Mutating an antibody Fv against a Streptomyces Fic toxin

The target is the toxin component of a Fic family toxin-antitoxin system from Streptomyces.

Target sequence: MTHHLDLSQLLWTAEQVPGDPQADDLGVLIAGSARTQARACNHEVYGSVPLKAAALMQTLALLAPLERSNKAFAFASARAFMKANGLRLQPPPDELRKVLASIAPGAAGVRALSEHLHRWAQR

Starting Fv, numbered sequentially along each chain: VH: QVQLVQSGAEVKKPGASVKVSCKGSGYDSDIYSIHWVRQAPGQRLEWIGEIDPLFPFDKYNQKFKGRVTLTVDISASTAYMELSSLRSEDTAVYYCARKEGPGRLGIWGQGTLVTVSS VL: DVVMTQSPLSLPVTPGEPASISCRSSQSFSSSRRLRRLNWYLQKPGQSPQLLIYGASNRASGVPDRFSGSGSGTDFTLKISRVEAEDVGVYYCMQGAEYPYTFGQGTKVEIK

Modelled complex:
Amino acid sequence: MTHHLDLSQLLWTAEQVPGDPQADDLGVLIAGSARTQARACNHEVYGSVPLKAAALMQTLALLAPLERSNKAFAFASARAFMKANGLRLQPPPDELRKVLASIAPGAAGVRALSEHLHRWAQR
Amino acid sequence: QVQLVQSGAEVKKPGASVKVSCKGSGYDSDIYSIHWVRQAPGQRLEWIGEIDPLFPFDKYNQKFKGRVTLTVDISASTAYMELSSLRSEDTAVYYCARKEGPGRLGIWGQGTLVTVSS
Amino acid sequence: DVVMTQSPLSLPVTPGEPASISCRSSQSFSSSRRLRRLNWYLQKPGQSPQLLIYGASNRASGVPDRFSGSGSGTDFTLKISRVEAEDVGVYYCMQGAEYPYTFGQGTKVEIK
Repeated sequence: MTHHLDLSQLLWTAEQVPGDPQADDLGVLIAGSARTQARACNHEVYGSVPLKAAALMQTLALLAPLERSNKAFAFASARAFMKANGLRLQPPPDELRKVLASIAPGAAGVRALSEHLHRWAQR
Repeated sequence: QVQLVQSGAEVKKPGASVKVSCKGSGYDSDIYSIHWVRQAPGQRLEWIGEIDPLFPFDKYNQKFKGRVTLTVDISASTAYMELSSLRSEDTAVYYCARKEGPGRLGIWGQGTLVTVSS
Repeated sequence: DVVMTQSPLSLPVTPGEPASISCRSSQSFSSSRRLRRLNWYLQKPGQSPQLLIYGASNRASGVPDRFSGSGSGTDFTLKISRVEAEDVGVYYCMQGAEYPYTFGQGTKVEIK
């Protein structure tokens, strides 16, 4: 059973990022959570924990729901999602920064992001 | 167990600079924001600034603008605070501390005495 | 900057007696978000500060239950129900809701 993050857990996660940002757009937080639960034609759209976490991370990084530190928040949220599902993320810091910088409209898709998260995950 | 270990005491002359190190150990310290706080003799604690080791974020107390530089060497798990144009009023114990929650400093280094005397 | 004002600045106590320290802020901490960033620290002689109370009323890990915090708005109180010899040191209230983070003047608690 996959554990998903709700609005209150995402707000709590935002308290962990540098700069102590306030949320400007709660709708994006709700949308990111809902994206991890997406189903179509009786199938989960995102079929693995890393893929769901990547979908969450991409949504938060692109739509930027906090007043600042949104890329840090996107990673912290993916890390919290993975941890809730029994996986610890341990990325090399310089690789993490490069991957987060690559998140842009029309750039790396959710699948490509999930491959990074899968590679960084430890049970 | 988490520890922050700071560099040793320094004696400096007015106008010089000092660079204090803060090394994390026993934990993955390269992911957490590091704050710097000082305490002059007989005075209250005074917040200097904050730096994040992973993301380009730093914040400084305006009192020190232009004189303080915070940096991080991620590979060494070490944060640095450099204070320039030292004055006798800068004589204090300088602490590094790790964020442990919202607006909350939990793990502190042992402190580094910096003495500025003519 | 948010100014934190403590009273008293010196508090000699007899072991076993209660102690109370007041902290007043120049800005309100009425919202839950701001209140969660109101903290108390203890600096024992020769040591670094240590977190004692966070969010105005929550004891940090390992802190004895003789310590309690309360308050809202601009007025906050730290109480020690029965002071012990190991409680000597300087107590600081601190706010982390606005940059720069600011501390009170400190209250020196000592055995008389």

The structures here are modeled rather than measured, so read every effect on binding as a prediction.

The first step is VH L54T, in CDR-H2, where the leucine rests against target P93 and L96. Predicted affinity falls relative to the parent, the best design so far. The pose shifts, and the threonine meets target F75 and hydrogen-bonds to target R79. These contacts probably do not repay the loss of a larger nonpolar side chain, and the leucine stays.

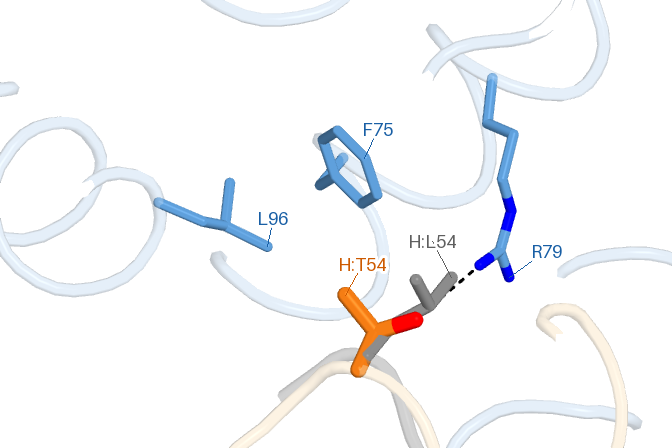
VH L54T with target F75, R79 and L96, the old binder overlaid on the new pose (old side chain gray, new one orange, target residues blue). Throughout, dashed lines are the polar contacts of just the one model drawn; some don't hold up in repeat predictions, and the text doesn't count them.

VH P53Y replaces the neighboring proline, which only grazes target R97. This design ranks better and becomes the parent. The tyrosine makes no lasting contact with the target, so the contacts do not explain the gain.

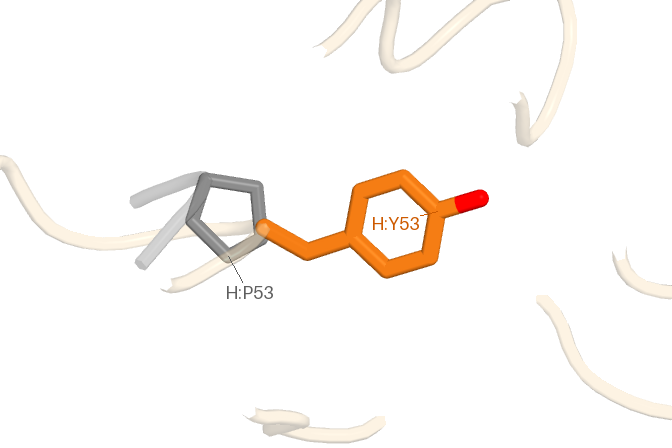
VH P53Y, with no target residue near enough to be drawn.

In the same loop, VH D52F puts an aromatic ring in place of an aspartate lying against target P18. The predicted effect is negative. The phenylalanine still touches P18 and also reaches target A72. Meanwhile, target D20 trades its salt bridge with VL R33 for one with VH K99 and gains a bond to the VH G103 backbone. Added contact does not guarantee a better design.

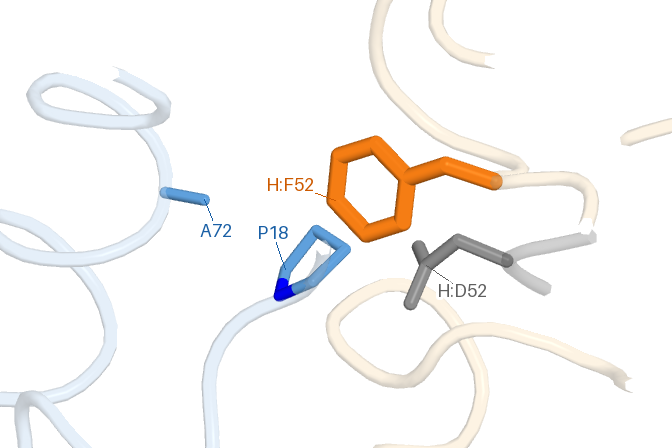
VH D52F beside target P18 and A72.

VH D52T gives that same aspartate's place beside target P18 to a small, neutral residue. Predicted affinity is lower than the parent's. The threonine keeps the P18 contact, so the cause is not evident, though the aspartate's charge or its influence on the loop may matter.

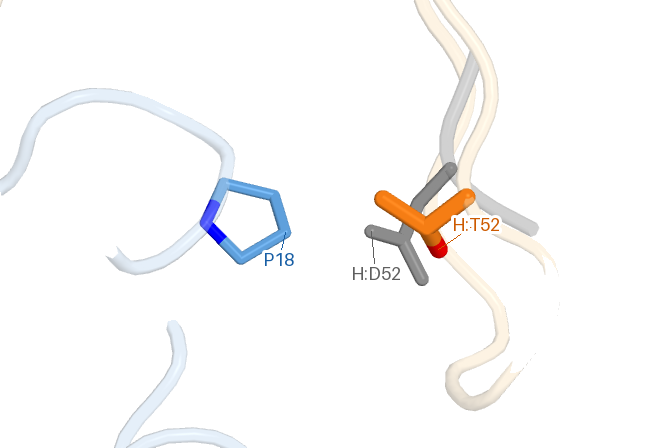
VH D52T next to target P18.

VL R33S shortens a CDR-L1 arginine that forms a salt bridge with target D20, hydrogen-bonds to its backbone and leans on target Q22. The mutation is predicted to diminish binding and is dropped. Serine only brushes Q22 and is probably too short to hold this target loop, even though VH K99 and G103 pick up bonds to D20.

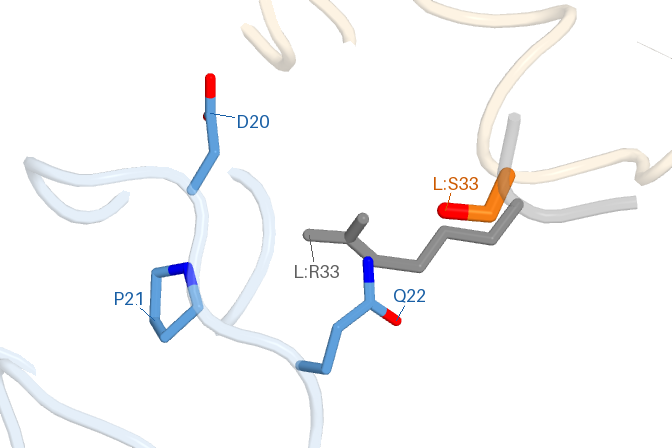
VL R33S with target D20, P21 and Q22.

VH D52W returns to the aspartate by target P18 with the largest side chain available. Predicted affinity is about the same, and the parent keeps its aspartate. The tryptophan touches target V17, P18 and A72 in a shifted pose. VH D28 gains a salt bridge to target K83, while VH L54 leaves target L96 and VH F57 leaves target G19, so gains and losses may cancel.

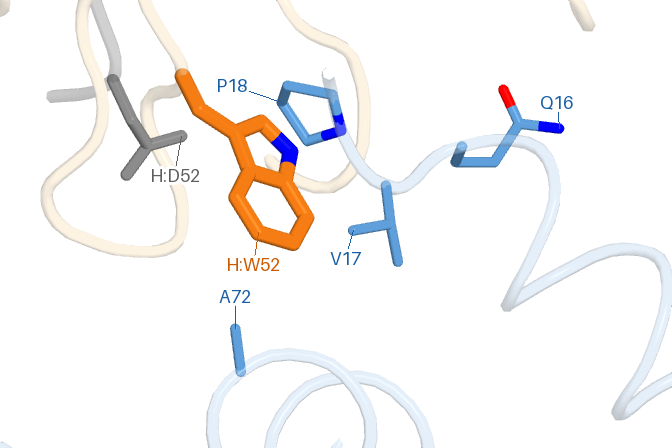
VH D52W among target Q16, V17, P18 and A72.

VH P56E exchanges a CDR-H2 proline in marginal contact with target R97 for glutamate. Predicted affinity rises, and the mutation joins VH P53Y in the parent. The glutamate has no consistent target partner in this model. Elsewhere, VH K99 takes over the salt bridge to target D20 from VL R33 and loses its bond to the target V17 backbone. Removing the proline may let the loop settle differently, but the contacts give no clear explanation.

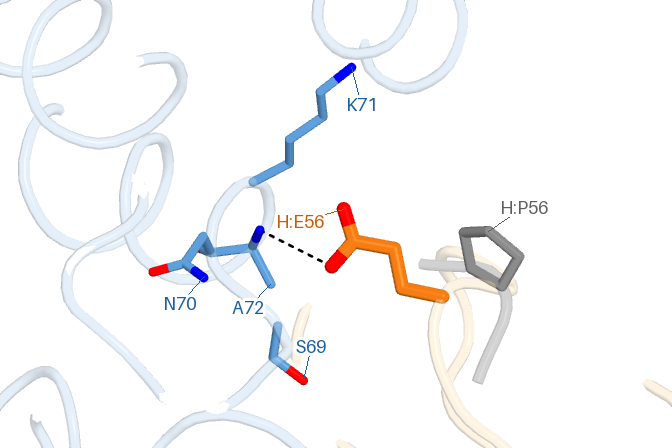
VH P56E with target S69, N70, K71 and A72, the old binder overlaid on the new pose.

VL R33Y replaces an arginine that now just hydrogen-bonds to the target D20 backbone and lies against target Q22. The predicted effect is neutral, leaving the parent unchanged. Tyrosine reproduces both contacts. Taken with the serine result, this suggests that reach and hydrogen bonding matter more here than positive charge.

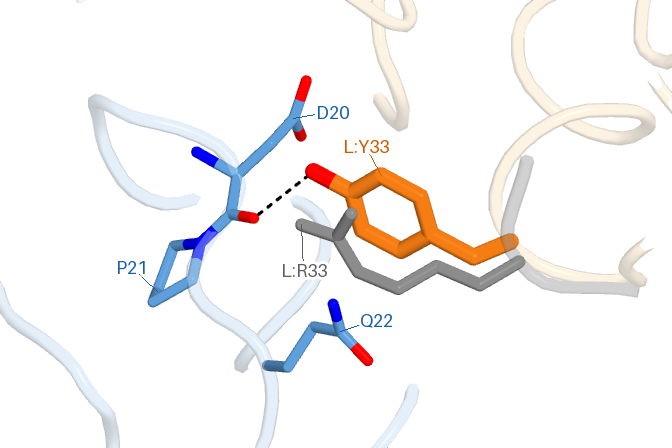
VL R33Y alongside target D20, P21 and Q22.

In CDR-H1, VH Y32W enlarges a tyrosine that skims target Q16. The design ranks about level with the parent and is not adopted. The tryptophan makes only glancing contact with target P18, and the salt bridge to target D20 passes back from VH K99 to VL R33. Neither ring seems to contribute much directly.

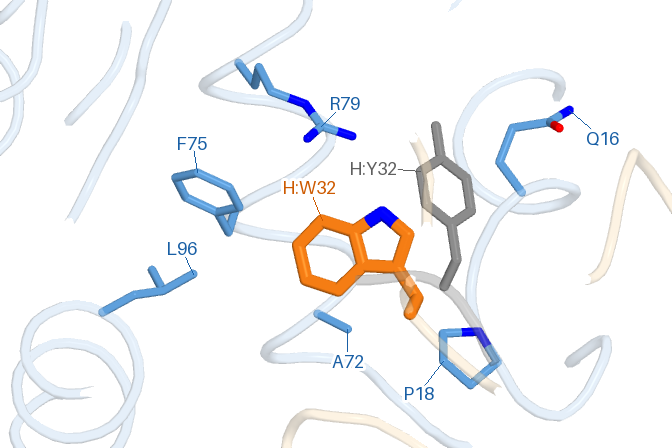
VH Y32W with target Q16, P18, A72, F75, R79 and L96.

The next step combines VH I31F/P102S with VL Y101P. The isoleucine sits against target F75 and R79, the CDR-H3 proline against target E15, and the CDR-L3 tyrosine has no stable target contact. Together they rank worse, and none is kept. The phenylalanine retains only R79, the serine hydrogen-bonds to E15, and the new proline finds no regular partner. Among other changes, VH D30 loses its salt bridge to target R79 and VH E50 its bond to the target G19 backbone. Those losses may contribute, but no single mutation can be blamed.

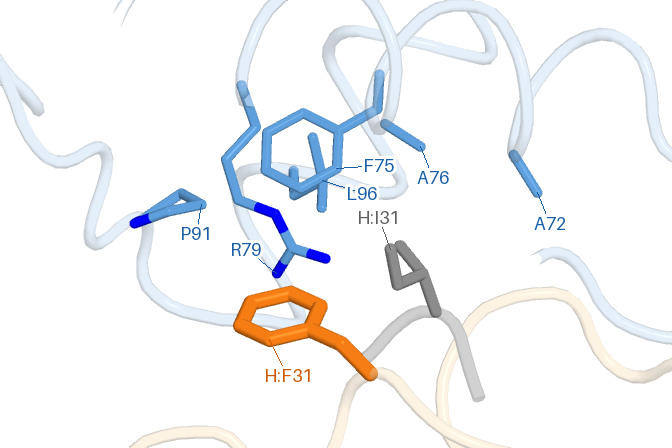
VH I31F with target A72, F75, A76, R79, P91 and L96.

VH G103L adds a side chain to a CDR-H3 glycine whose backbone hydrogen-bonds to target D20. Predicted affinity falls, so the glycine remains. The leucine loses that bond without making a dependable contact of its own. Glycine's small size or flexibility probably lets the backbone approach the aspartate.

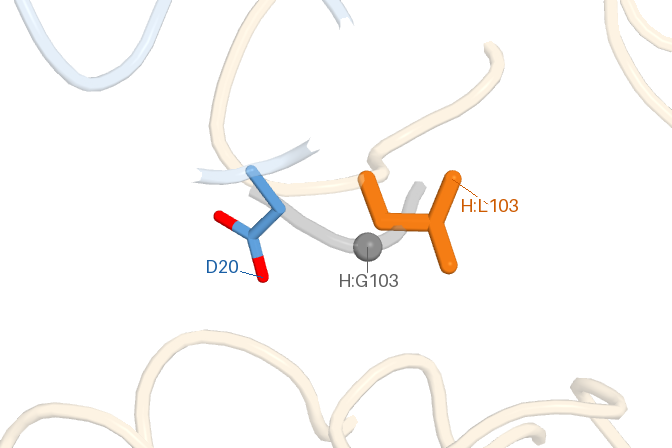
VH G103L near target D20.

VH E50F replaces a CDR-H2 glutamate that hydrogen-bonds to the backbone of target G19. Predicted affinity is far lower, and the mutation is discarded. The ring touches target P18 but cannot make that bond. VH K99 also loses its packing against target Q16 and V17, as does VL R37 against target D20. A bulky nonpolar group here likely disturbs the fit along the whole target loop.

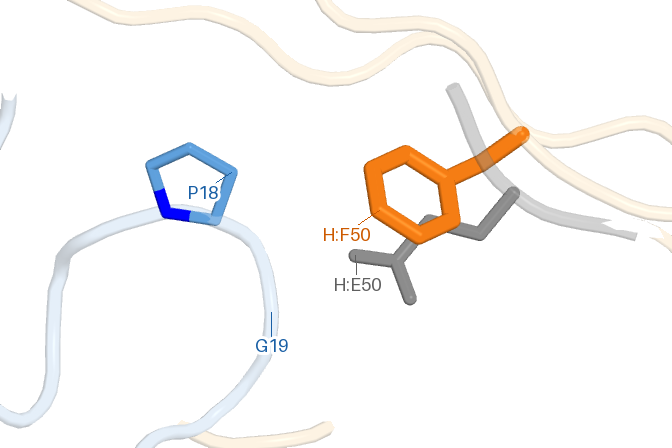
VH E50F beside target P18 and G19.

VH Y53N/K99R comes together with VL R33Y. In the parent, VH Y53 has no firm target contact, and VL R33 holds the target D20 backbone and Q22. VH K99, in CDR-H3, bonds to the target E15 backbone, lies along target Q16 and V17, and forms a salt bridge with D20. The combination is predicted to boost binding and becomes the parent.

VH R99 hydrogen-bonds to the backbones of target E15, Q16 and V17, touches P18 and keeps the salt bridge. VH N53 just reaches target R97, and VL Y33 preserves the contacts at its position. VH I31 gains target P18 and A72, while VH E50 loses G19, VH D52 loses P18 and VH P102 loses E15. Arginine's broad guanidinium group suits a run of backbone carbonyls and is a plausible source of the gain, but no variant isolates that mutation.

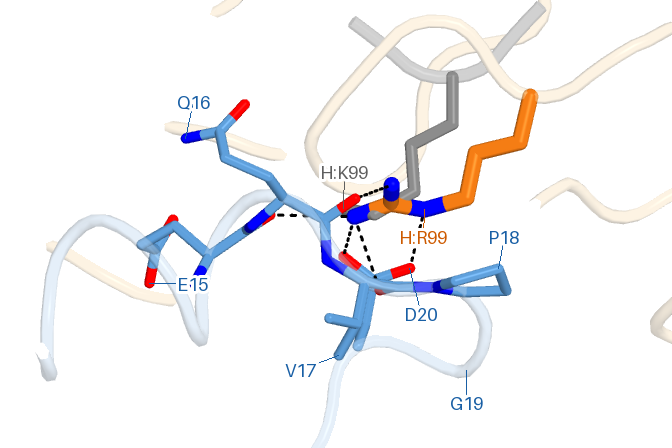
VH K99R with the target stretch from E15 to D20.

VH R99N substitutes a short, neutral amide for the arginine that engages target E15 through P18 and D20. This design ranks worse, and the arginine is retained. The asparagine has no persistent target contact, and VH F57 also comes away from target P18. The position appears to need length, positive charge or both.

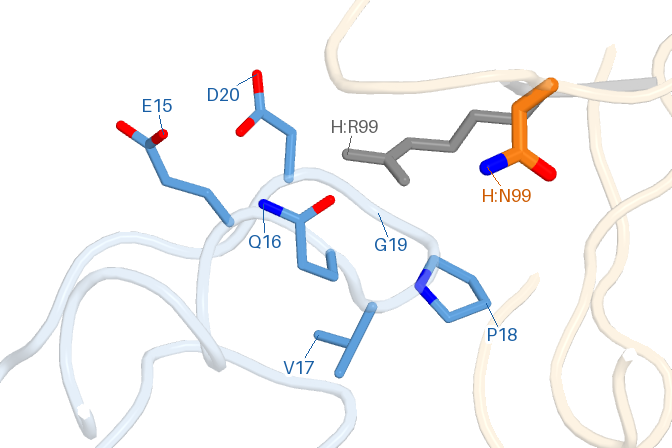
VH R99N with target E15, Q16, V17, P18, G19 and D20.

The best design overall carries VH P53N/P56E/K99R and VL R33Y. It ranks far better than the starting Fv, and its interface is predicted with confidence.

Final sequence: VH: QVQLVQSGAEVKKPGASVKVSCKGSGYDSDIYSIHWVRQAPGQRLEWIGEIDNLFEFDKYNQKFKGRVTLTVDISASTAYMELSSLRSEDTAVYYCARREGPGRLGIWGQGTLVTVSS VL: DVVMTQSPLSLPVTPGEPASISCRSSQSFSSSYRLRRLNWYLQKPGQSPQLLIYGASNRASGVPDRFSGSGSGTDFTLKISRVEAEDVGVYYCMQGAEYPYTFGQGTKVEIK

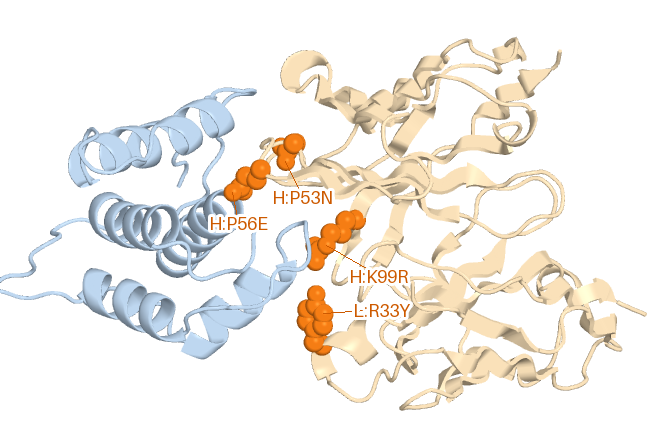
The whole final complex, with the target pale blue, the binder pale orange and the side chains that differ from the start as orange spheres.

The predictions favor a binder that holds the target stretch from E15 to Q22 through backbone hydrogen bonds and positive charges facing E15 and D20. That means a long, basic side chain at VH 99, arginine in the best design, and glycine at VH 103. VL 33 needs enough reach to bond to the target D20 backbone, which arginine and tyrosine both supply. VL R36 and R37 add salt bridges to this acidic stretch, although no step tests them.

On the neighboring helices, the models favor aliphatic side chains: VH L54 against target A72, L96, R97 and L100, and VH I31, never varied alone, against target A72, F75 and A76. Acidic residues border this patch. VH D30 pairs with target R79, and in the final model VH E56 bonds to the backbone of target N70, K71 and A72, at the start of a helix, where a negative charge is generally welcome. Replacing the prolines at VH 53 and 56 is favored, for reasons the contacts leave open.

The predictions argue against short replacements at VH 54, VH 99 and VL 33, against bulk at VH 103, and most strongly against phenylalanine in place of VH E50. Nothing tried at VH 52 improves on aspartate, even when it touches more of the target.